# A two-helix minibinder against a DUF3168 domain

The binder covers the face of a β-sheet, along with two adjoining loops, on a DUF3168 domain-containing protein from Bacillota. Methionines and valines share this surface with serines, asparagines and acidic side chains.

Target sequence: MLDVKTWLETTGLDVGYVSFESPPPLPYIVYMEDVDCFGSDFSNDLVDRSFSVELYSRKPGSNAENLIEALLDEKAFNYTKNTMWLSSERCHMTVYNFTFTERK

Starting binder, 82 residues: DEEEEEEEEREIEEEMERMWRNYRRTFREEVEELRRSGGPGSRKEIKKLIRMYKNFVQNVMQFQQAHQAERRRRRREEEDED

The predicted pose of the binder on its target:
């Protein structure tokens, strides 16, 4: 099964599951795995994996976005992308949501 | 009027960010507590919390985008009124 943390780390950015105890300098990645939405498939060979990937960056349209999107595109994952400005933290948070099916 | 509308819009955006920060803080604390305790079913509970957090973030972002789009549409209508 895909090791999503290691896969995201190939961008060269720091990657934390859910959070960091102490956030690294921007940009960085936080990811989390959601519950299986269709884990009741009648096949024992397949599992659906659902992820949310949060990129924290100083500017929108950053090189970090290009790196993450290249990974998603190489796997041909269908994803949604949304960005929010966080004024108190003076950064952007860009969220990629995607789901894919894997063999056990 | 314009100044008052701008202030109200800013207050809405600030409240949305505050709600998200509070939710994120609580979510991260609950996940960390479950990870440290490691009790039965903690993995399943963590995934459930992640799903709820993901839905919340998506709703906040959709609201913010709709708010900004409505604001831009109103400005265009005001320009075309003459």
């Amino acid at each position: 099964m895909l090791d999503v943390k290691t896969w995201l780390e190939t961008t060269g950015l720091d990657v934390g599951y859910v959070s960091f105890e102490s956030p690294p300098p921007l940009p960085y990645i936080v990811y989390m795995e959601d519950v299986d939405c269709f884990g009741s498939d009648f096949s024992n060979d397949l599992v659906d994996r659902s992820f949310s990937v949060e990129l924290y960056s100083r500017k929108p349209g950053s090189n970090a976005e290009n790196l993450i999107e290249a990974l998603l595109d190489e796997k041909a994952f269908n994803y949604t992308k949304n960005t929010m400005w966080l004024s108190s933290e003076r950064c952007h948070m860009t969220v990629y949501n995607f789901t894919f099916t894997e063999r056990k | 009027d314009e100044e008052e509308e701008e202030e109200e819009e800013r207050e809405i955006e600030e409240e949305m960010e505050r709600m998200w920060r509070n939710y994120r803080r609580t979510f991260r604390e609950e996940v960390e507590e479950l990870r440290r305790s490691g009790g039965p079913g903690s993995r399943k509970e963590i995934k459930k919390l992640i799903r709820m957090y993901k839905n919340f973030v998506q709703n906040v972002m959709q609201f913010q985008q709709a708010h900004q789009a409505e604001r831009r549409r109103r400005r265009r209508e005001e320009e075309d009124e003459d």

The binder's first helix reaches the target loops at V18–S19 and S87–E89. Its second helix crosses the strands, from target M32–V35 on one side to N82–M84 on the other. All structures and binding changes here are computed predictions rather than observations. Each variant is made from, and compared with, the best design so far, called the parent.

1. Taken together, R51F/V60L appears binding-neutral in the prediction, and the parent stays. In the second helix, phenylalanine keeps the arginine's contacts with target D34 and V35, including a hydrogen bond made by the binder's backbone. Leucine rests on target M84, which valine only grazed, but the pair brings no net gain.

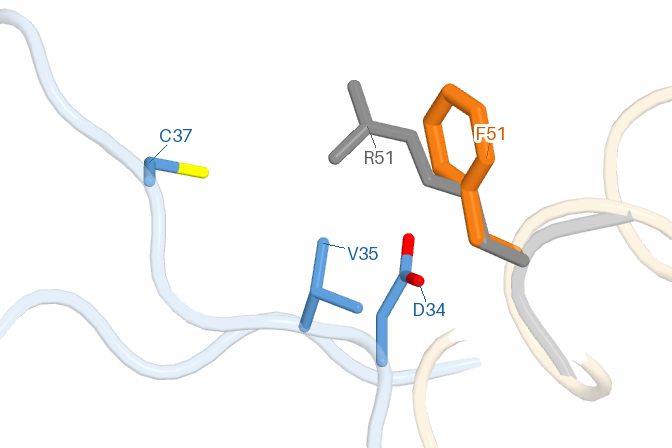
R51F beside target D34, V35 and C37, with the old side chain gray, the new one orange and target residues blue. Dashes in these pictures mark polar contacts in a single prediction; a bond that most other predictions lack is treated as absent in the text.

2. When V31D is introduced into the parent, predicted binding is greatly weakened. Binder V31, in the first helix, sits against target V18, and with aspartate the binder can no longer be placed reliably. The likely cost is forcing a charge into a nonpolar contact.

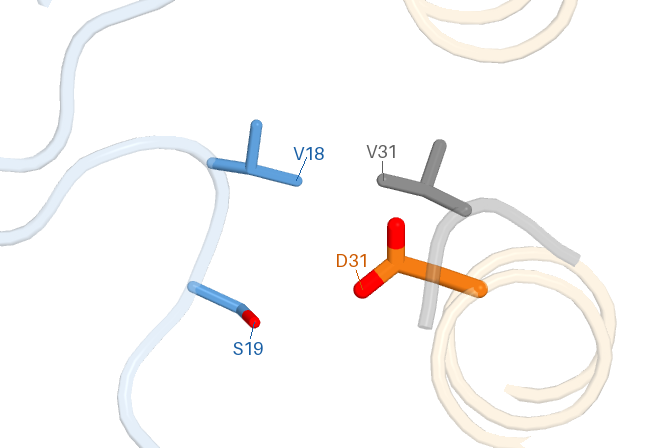
V31D with target V18 and S19.

3. For E17Q/V31H/Y53R, the predicted effect is strongly unfavorable. In the parent, binder E17 hydrogen-bonds to target S87 and S88, binder V31 touches target V18, and binder Y53 lies on target M32 while hydrogen-bonding to target E54. The variant has no dependable binding mode, and with three sites disturbed, the blame cannot be apportioned.

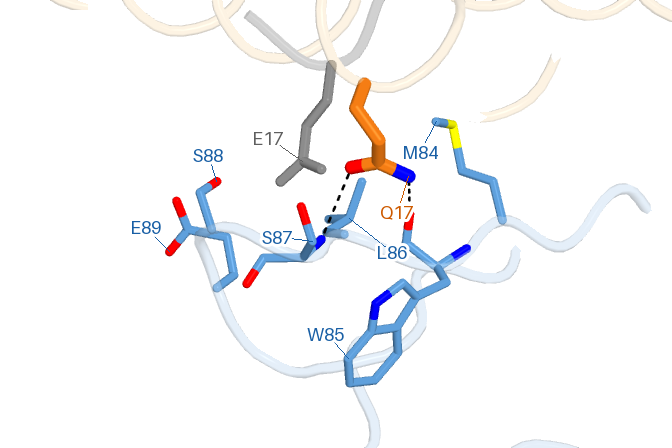
E17Q beside target residues M84 through E89.

4. With Q65M, the modelled association seems to hold, and the parent is kept. The glutamine, in the second helix, hydrogen-bonds to target N82, whereas methionine merely brushes it. That bond therefore looks dispensable in this design.

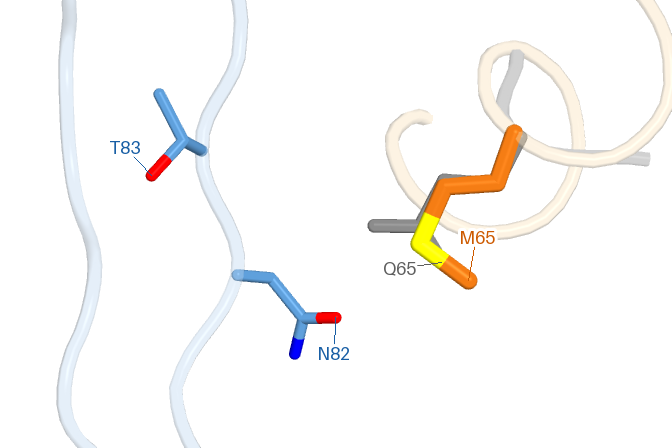
Q65M with target N82 and T83.

5. Taken as a set, D1G/K54R/Q65E is predicted to favor binding and becomes the parent. Binder K54 made a salt bridge with target D34 and touched N97. Arginine instead lies along target M32, S50, F51 and S52, hydrogen-bonding to both serines and the F51 backbone. Its broad guanidinium group, with several donors, plausibly suits this polar strand, though the change is not isolated. Binder position 65 loses its bond to target N82, and position 1 makes no lasting contact.

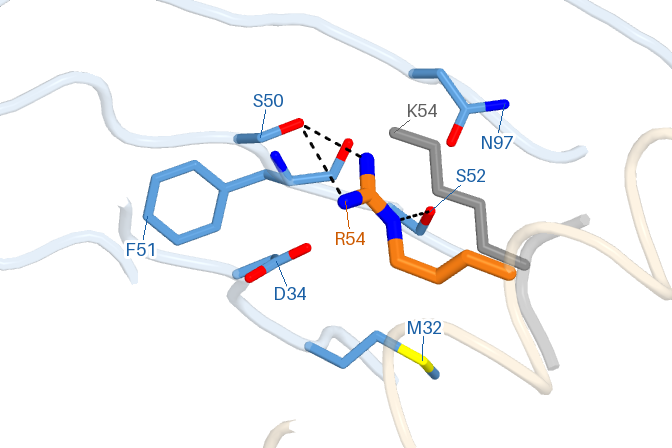
K54R among target M32, D34, S50, F51, S52 and N97.

6. When V57L is introduced, computed binding improves, and the change is carried forward. From the middle of the second helix, valine scarcely reached target M93 and V95, while leucine settles against V95. The extra carbon probably fills a gap over this nonpolar patch. Binder R24 also shifts, from target Y56 and E89 to E54 and the V18 backbone.

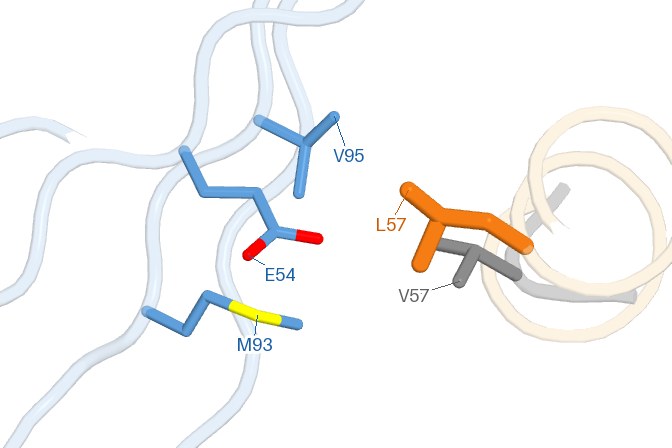
V57L with target E54, M93 and V95.

7. The expected effect of E17M/Y53F/R54Y is strongly unfavorable for binding. No trustworthy complex emerges. The changes remove the binder's carboxylate at target S87 and S88, its hydroxyl at target E54, and its guanidinium at target F51 and S52. Losing these hydrogen-bonding groups is a reasonable explanation, though their separate costs are unknown.

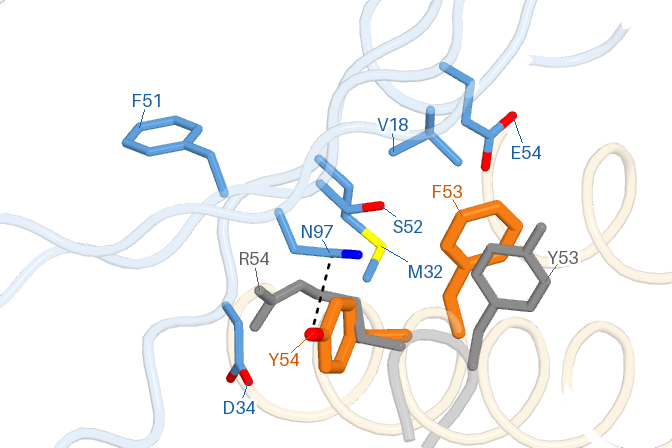
R54Y and Y53F with target residues including M32, F51, S52 and E54.

8. With R28I/M61V/Q64M, the modelled association seems to improve, giving a new parent. Isoleucine keeps the arginine's contact with target S19. Valine retains the methionine's contacts with target N82, M84 and V95 and adds T83. Binder M64 leans on target M84, where glutamine only skimmed T83. Better nonpolar packing around target M84 may be responsible, but binder K47 also gains salt bridges to target D34 and D36, and no single change can be credited.

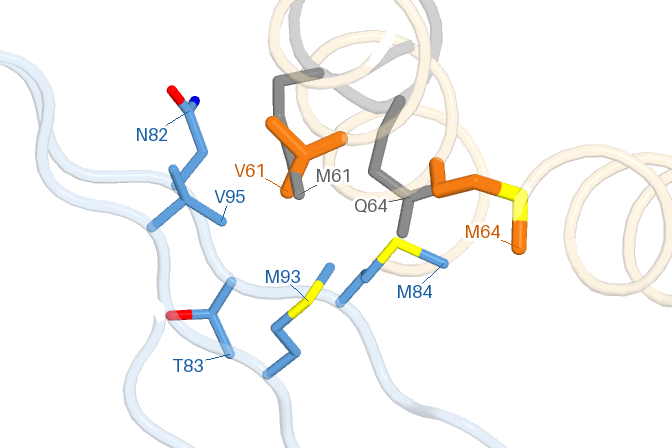
M61V and Q64M with target N82, T83, M84, M93 and V95.

9. Taken together, Y53H/R54Y/M64V is predicted to disfavor binding severely. In the parent, binder Y53 bonds to target E54, binder R54 to target F51 and S52, and binder M64 covers target M84. The variant's placement is too uncertain to read new contacts. It shares R54Y with variant 7, which casts suspicion on that change, but both also replace Y53.

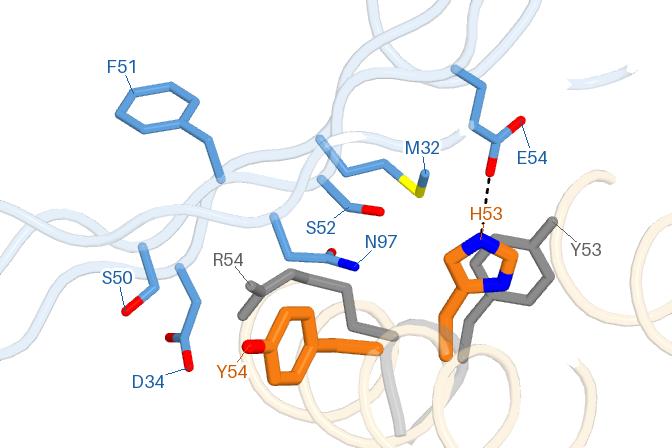
R54Y and Y53H near target M32, S50, F51, S52 and E54.

10. When E17D/V61Y enters the parent, predicted binding is weakened. Aspartate still bonds to target S87 and S88 but loses the S87 backbone. Tyrosine keeps target N82 and V95 while giving up T83 and M84. The acid may be too short, or the ring too bulky. Farther along the second helix, binder K47 and R51 each lose a salt bridge.

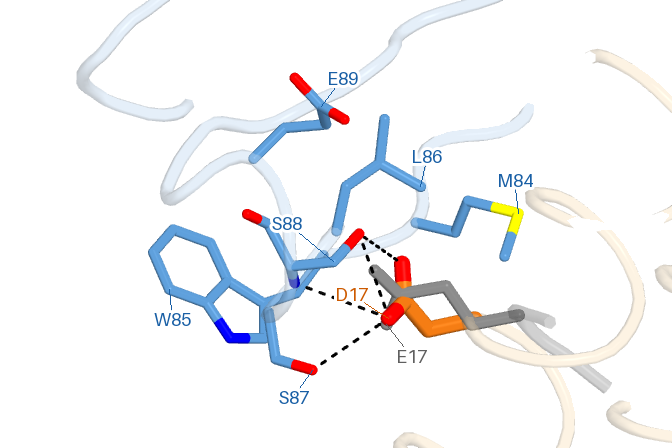
E17D beside target residues M84 through E89.

11. For R21K/R35E/R74L, the computed effect is neutral, so the parent stands. Lysine at binder position 21 preserves the hydrogen bond to target S88 and adds a salt bridge to E89, suggesting that either base serves. Binder position 35 loses a glancing contact with target Y17, and position 74 has no settled partner either way.

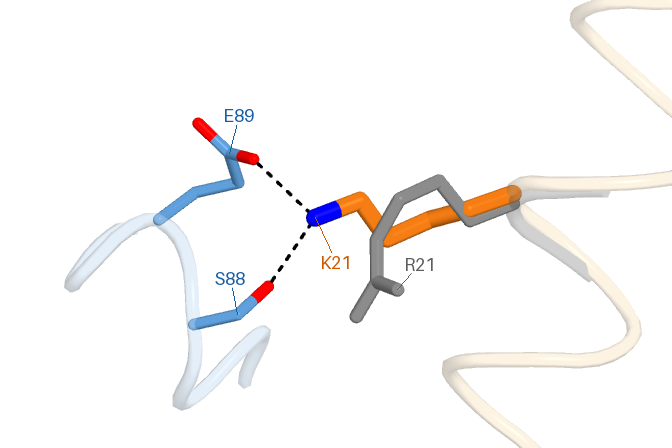
R21K with target S88 and E89.

12. With E6I/Q62V, the predicted association seems to hold, and neither change is kept. Binder position 6 stays clear of the interface, and position 62 only grazes target N82 as either glutamine or valine. A new hydrogen bond from binder Q58 to target N97 brings no evident benefit.

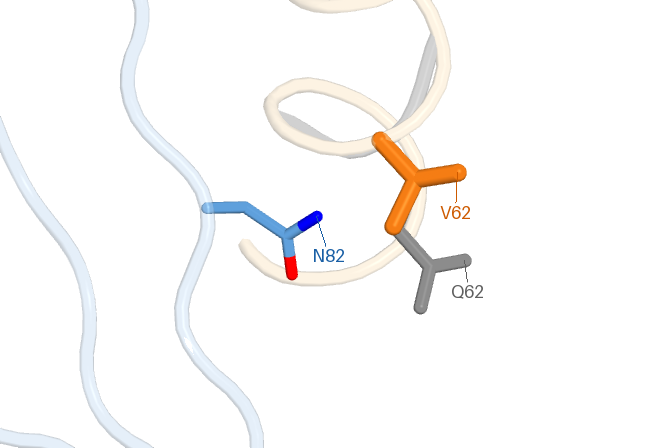
Q62V next to target N82.

13. Taken on its own, Q62D appears to disfavor binding strongly in the prediction. Losing a faint contact with target N82 hardly explains this, but binder L57, V61 and E65 also lose contacts with target M93, M84 and T83, respectively. Since valine was tolerated here, the charge may be at fault, perhaps repelling binder E65 a turn away and unsettling the helix.

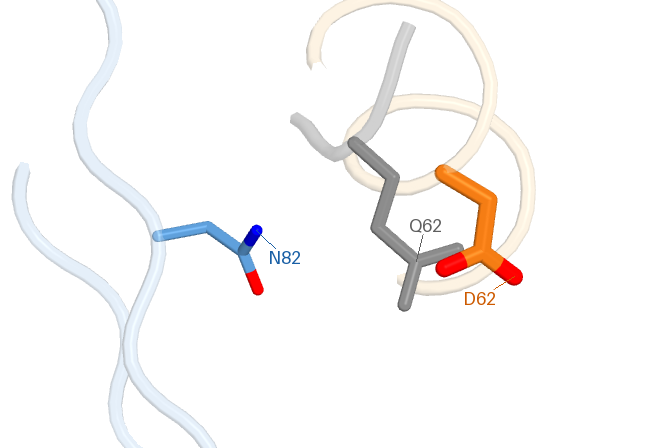
Q62D next to target N82.

14. When R35K/K47W/R51I is introduced, modelled binding is sharply weakened. Binder K47 and R51 both paired with target D34 and D36, while binder R35 hardly reached target Y17. The variant finds no convincing position, probably because nonpolar groups now face those aspartates. R51F was tolerated in variant 1, but K47 was present there and R51 had not formed these salt bridges.

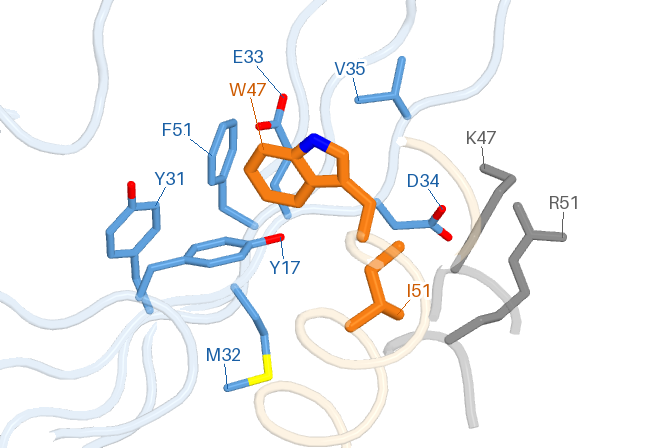
K47W and R51I, laid onto the parent's pose, near target M32, E33, D34 and V35.

15. The predicted effect of E9A/W20F is favorable, and this variant becomes the parent. In the first helix, tryptophan touched target Y56, L86 and M93, and phenylalanine keeps the latter two. Binder R21 now rests on target S88, and binder R24 moves its salt bridge from target E54 to E89. The smaller ring may let the helix sit better against the loop. A9 makes no steady contact but could help by stabilizing the helix.

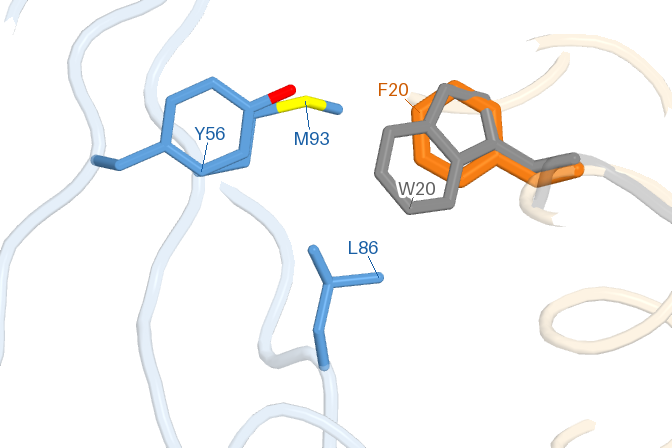
W20F with target Y56, L86 and M93.

16. With F20Y/F27Y/I50M, the computed association seems to deteriorate. Binder Y20 hydrogen-bonds to target Y56 and trades target M93 for M84. Binder Y27 keeps target V18 but loses M32, while binder M50 keeps target M32 and adds Y17. Binder R21 and R24 both lose their salt bridges to target E89. The added hydroxyls may draw the rings away from their nonpolar seats, although I50M could contribute.

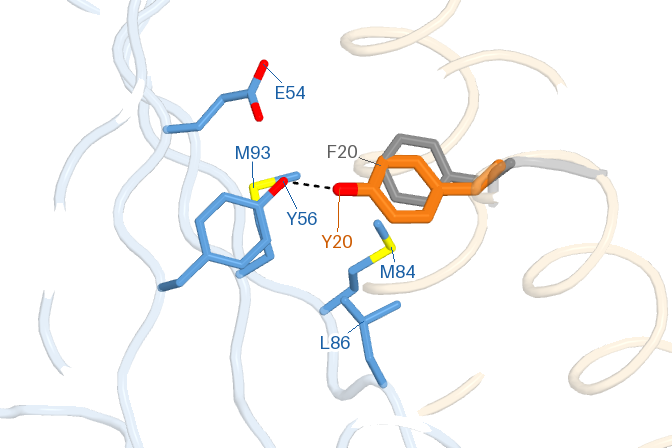
F20Y among target E54, Y56, M84, L86 and M93.

17. Taken as a group, R21K/R24K/S42A is predicted to be binding-neutral and is not carried forward. Binder K21 keeps the bonds to target S88 and E89, with less packing. Binder K24 still bonds to target Y56 and pairs with target E54 instead of E89. Binder position 42 lies outside the interface. Positive charge seems to matter more here than which side chain supplies it.

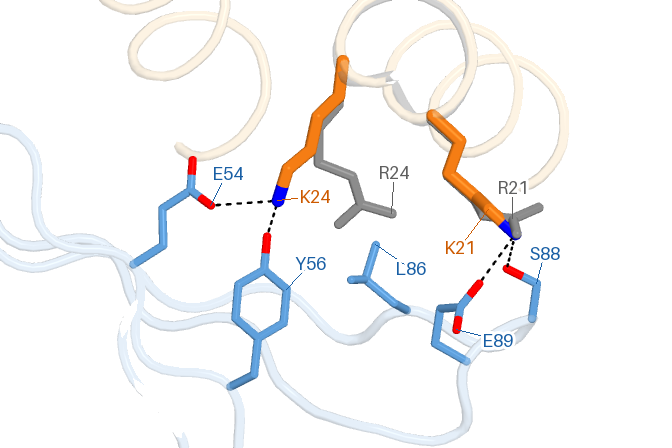
R21K and R24K with target E54, Y56, L86, S88 and E89.

18. When R24E/E65D is introduced, binding is expected to be far weaker. Binder R24 bonded to target Y56 and E89, and binder E65 had come to hydrogen-bond to target N82 and the T83 backbone. No reliable arrangement is found for the variant. Repulsion between the new glutamate and target E54 and E89 is a likely cause, though shortening E65 may add to it.

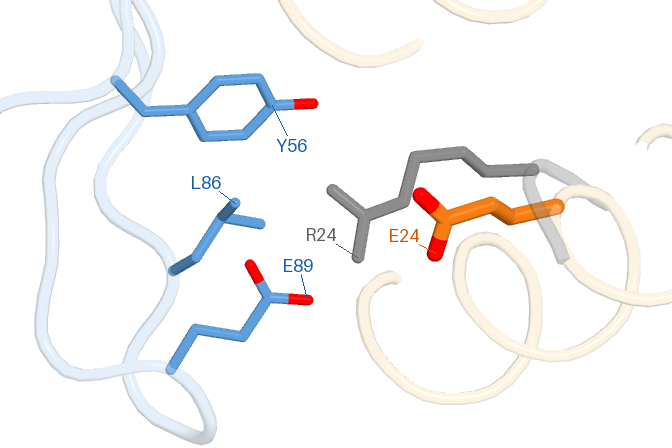
R24E, laid onto the parent's pose, with target Y56, L86 and E89.

19. For E17D/V61N, the modelled effect is strongly unfavorable. Aspartate retains only a hydrogen bond to target S87, losing L86 and S88. Asparagine touches only target N82, leaving T83, M84 and V95. The drop exceeds that in variant 10, hinting that a small polar group suits binder position 61 even less than tyrosine, although the parents differ.

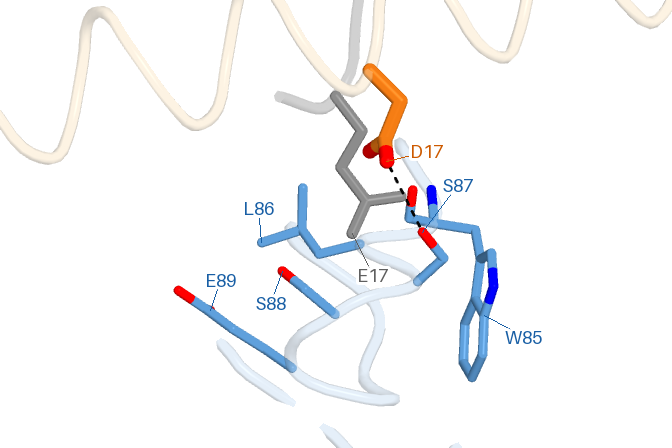
E17D beside target residues W85 through E89.

The best design overall is variant 15, which carries D1G/E9A/W20F/R28I/K54R/V57L/M61V/Q64M/Q65E. It is predicted to bind far better than the starting design, and its interface is modelled with confidence.

Final binder: GEEEEEEEAREIEEEMERMFRNYRRTFIEEVEELRRSGGPGSRKEIKKLIRMYRNFLQNVVQFMEAHQAERRRRRREEEDED

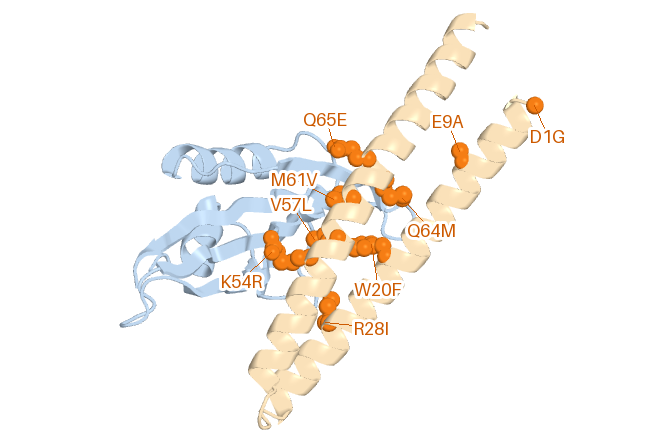
The final complex, with the target pale blue, the binder pale orange and side chains that differ from the start as orange spheres.

Against this target, the predictions favor a closely fitted nonpolar core. Binder L57, V61 and M64 cover the patch formed by target M84, M93 and V95, and binder F20 lies on target L86 and M93. Binder F27, V31, I50 and Y53 cover target V18 and M32. Fit seems to count for more than bulk, since the favored side chain is larger than the original at position 57 but smaller at 20 and 61.

Around that core, they favor matched polar groups on the binder: glutamate at 17 for the target's S87–S88 loop, tyrosine at 53 for target E54, and arginine at 54 for the target's S50–S52 strand. Arginine or lysine serves at binder positions 21 and 24, near target E89 and E54, and basic side chains at 47 and 51 complement target D34 and D36.

The clearest things to avoid are aspartate at binder position 31 or 62, each predicted to be very damaging alone. Evidence from combined changes also argues against replacing E17, Y53 or R54, reversing the charge at 24, removing both bases at 47 and 51, putting tyrosines at 20 and 27, or placing tyrosine or asparagine at 61.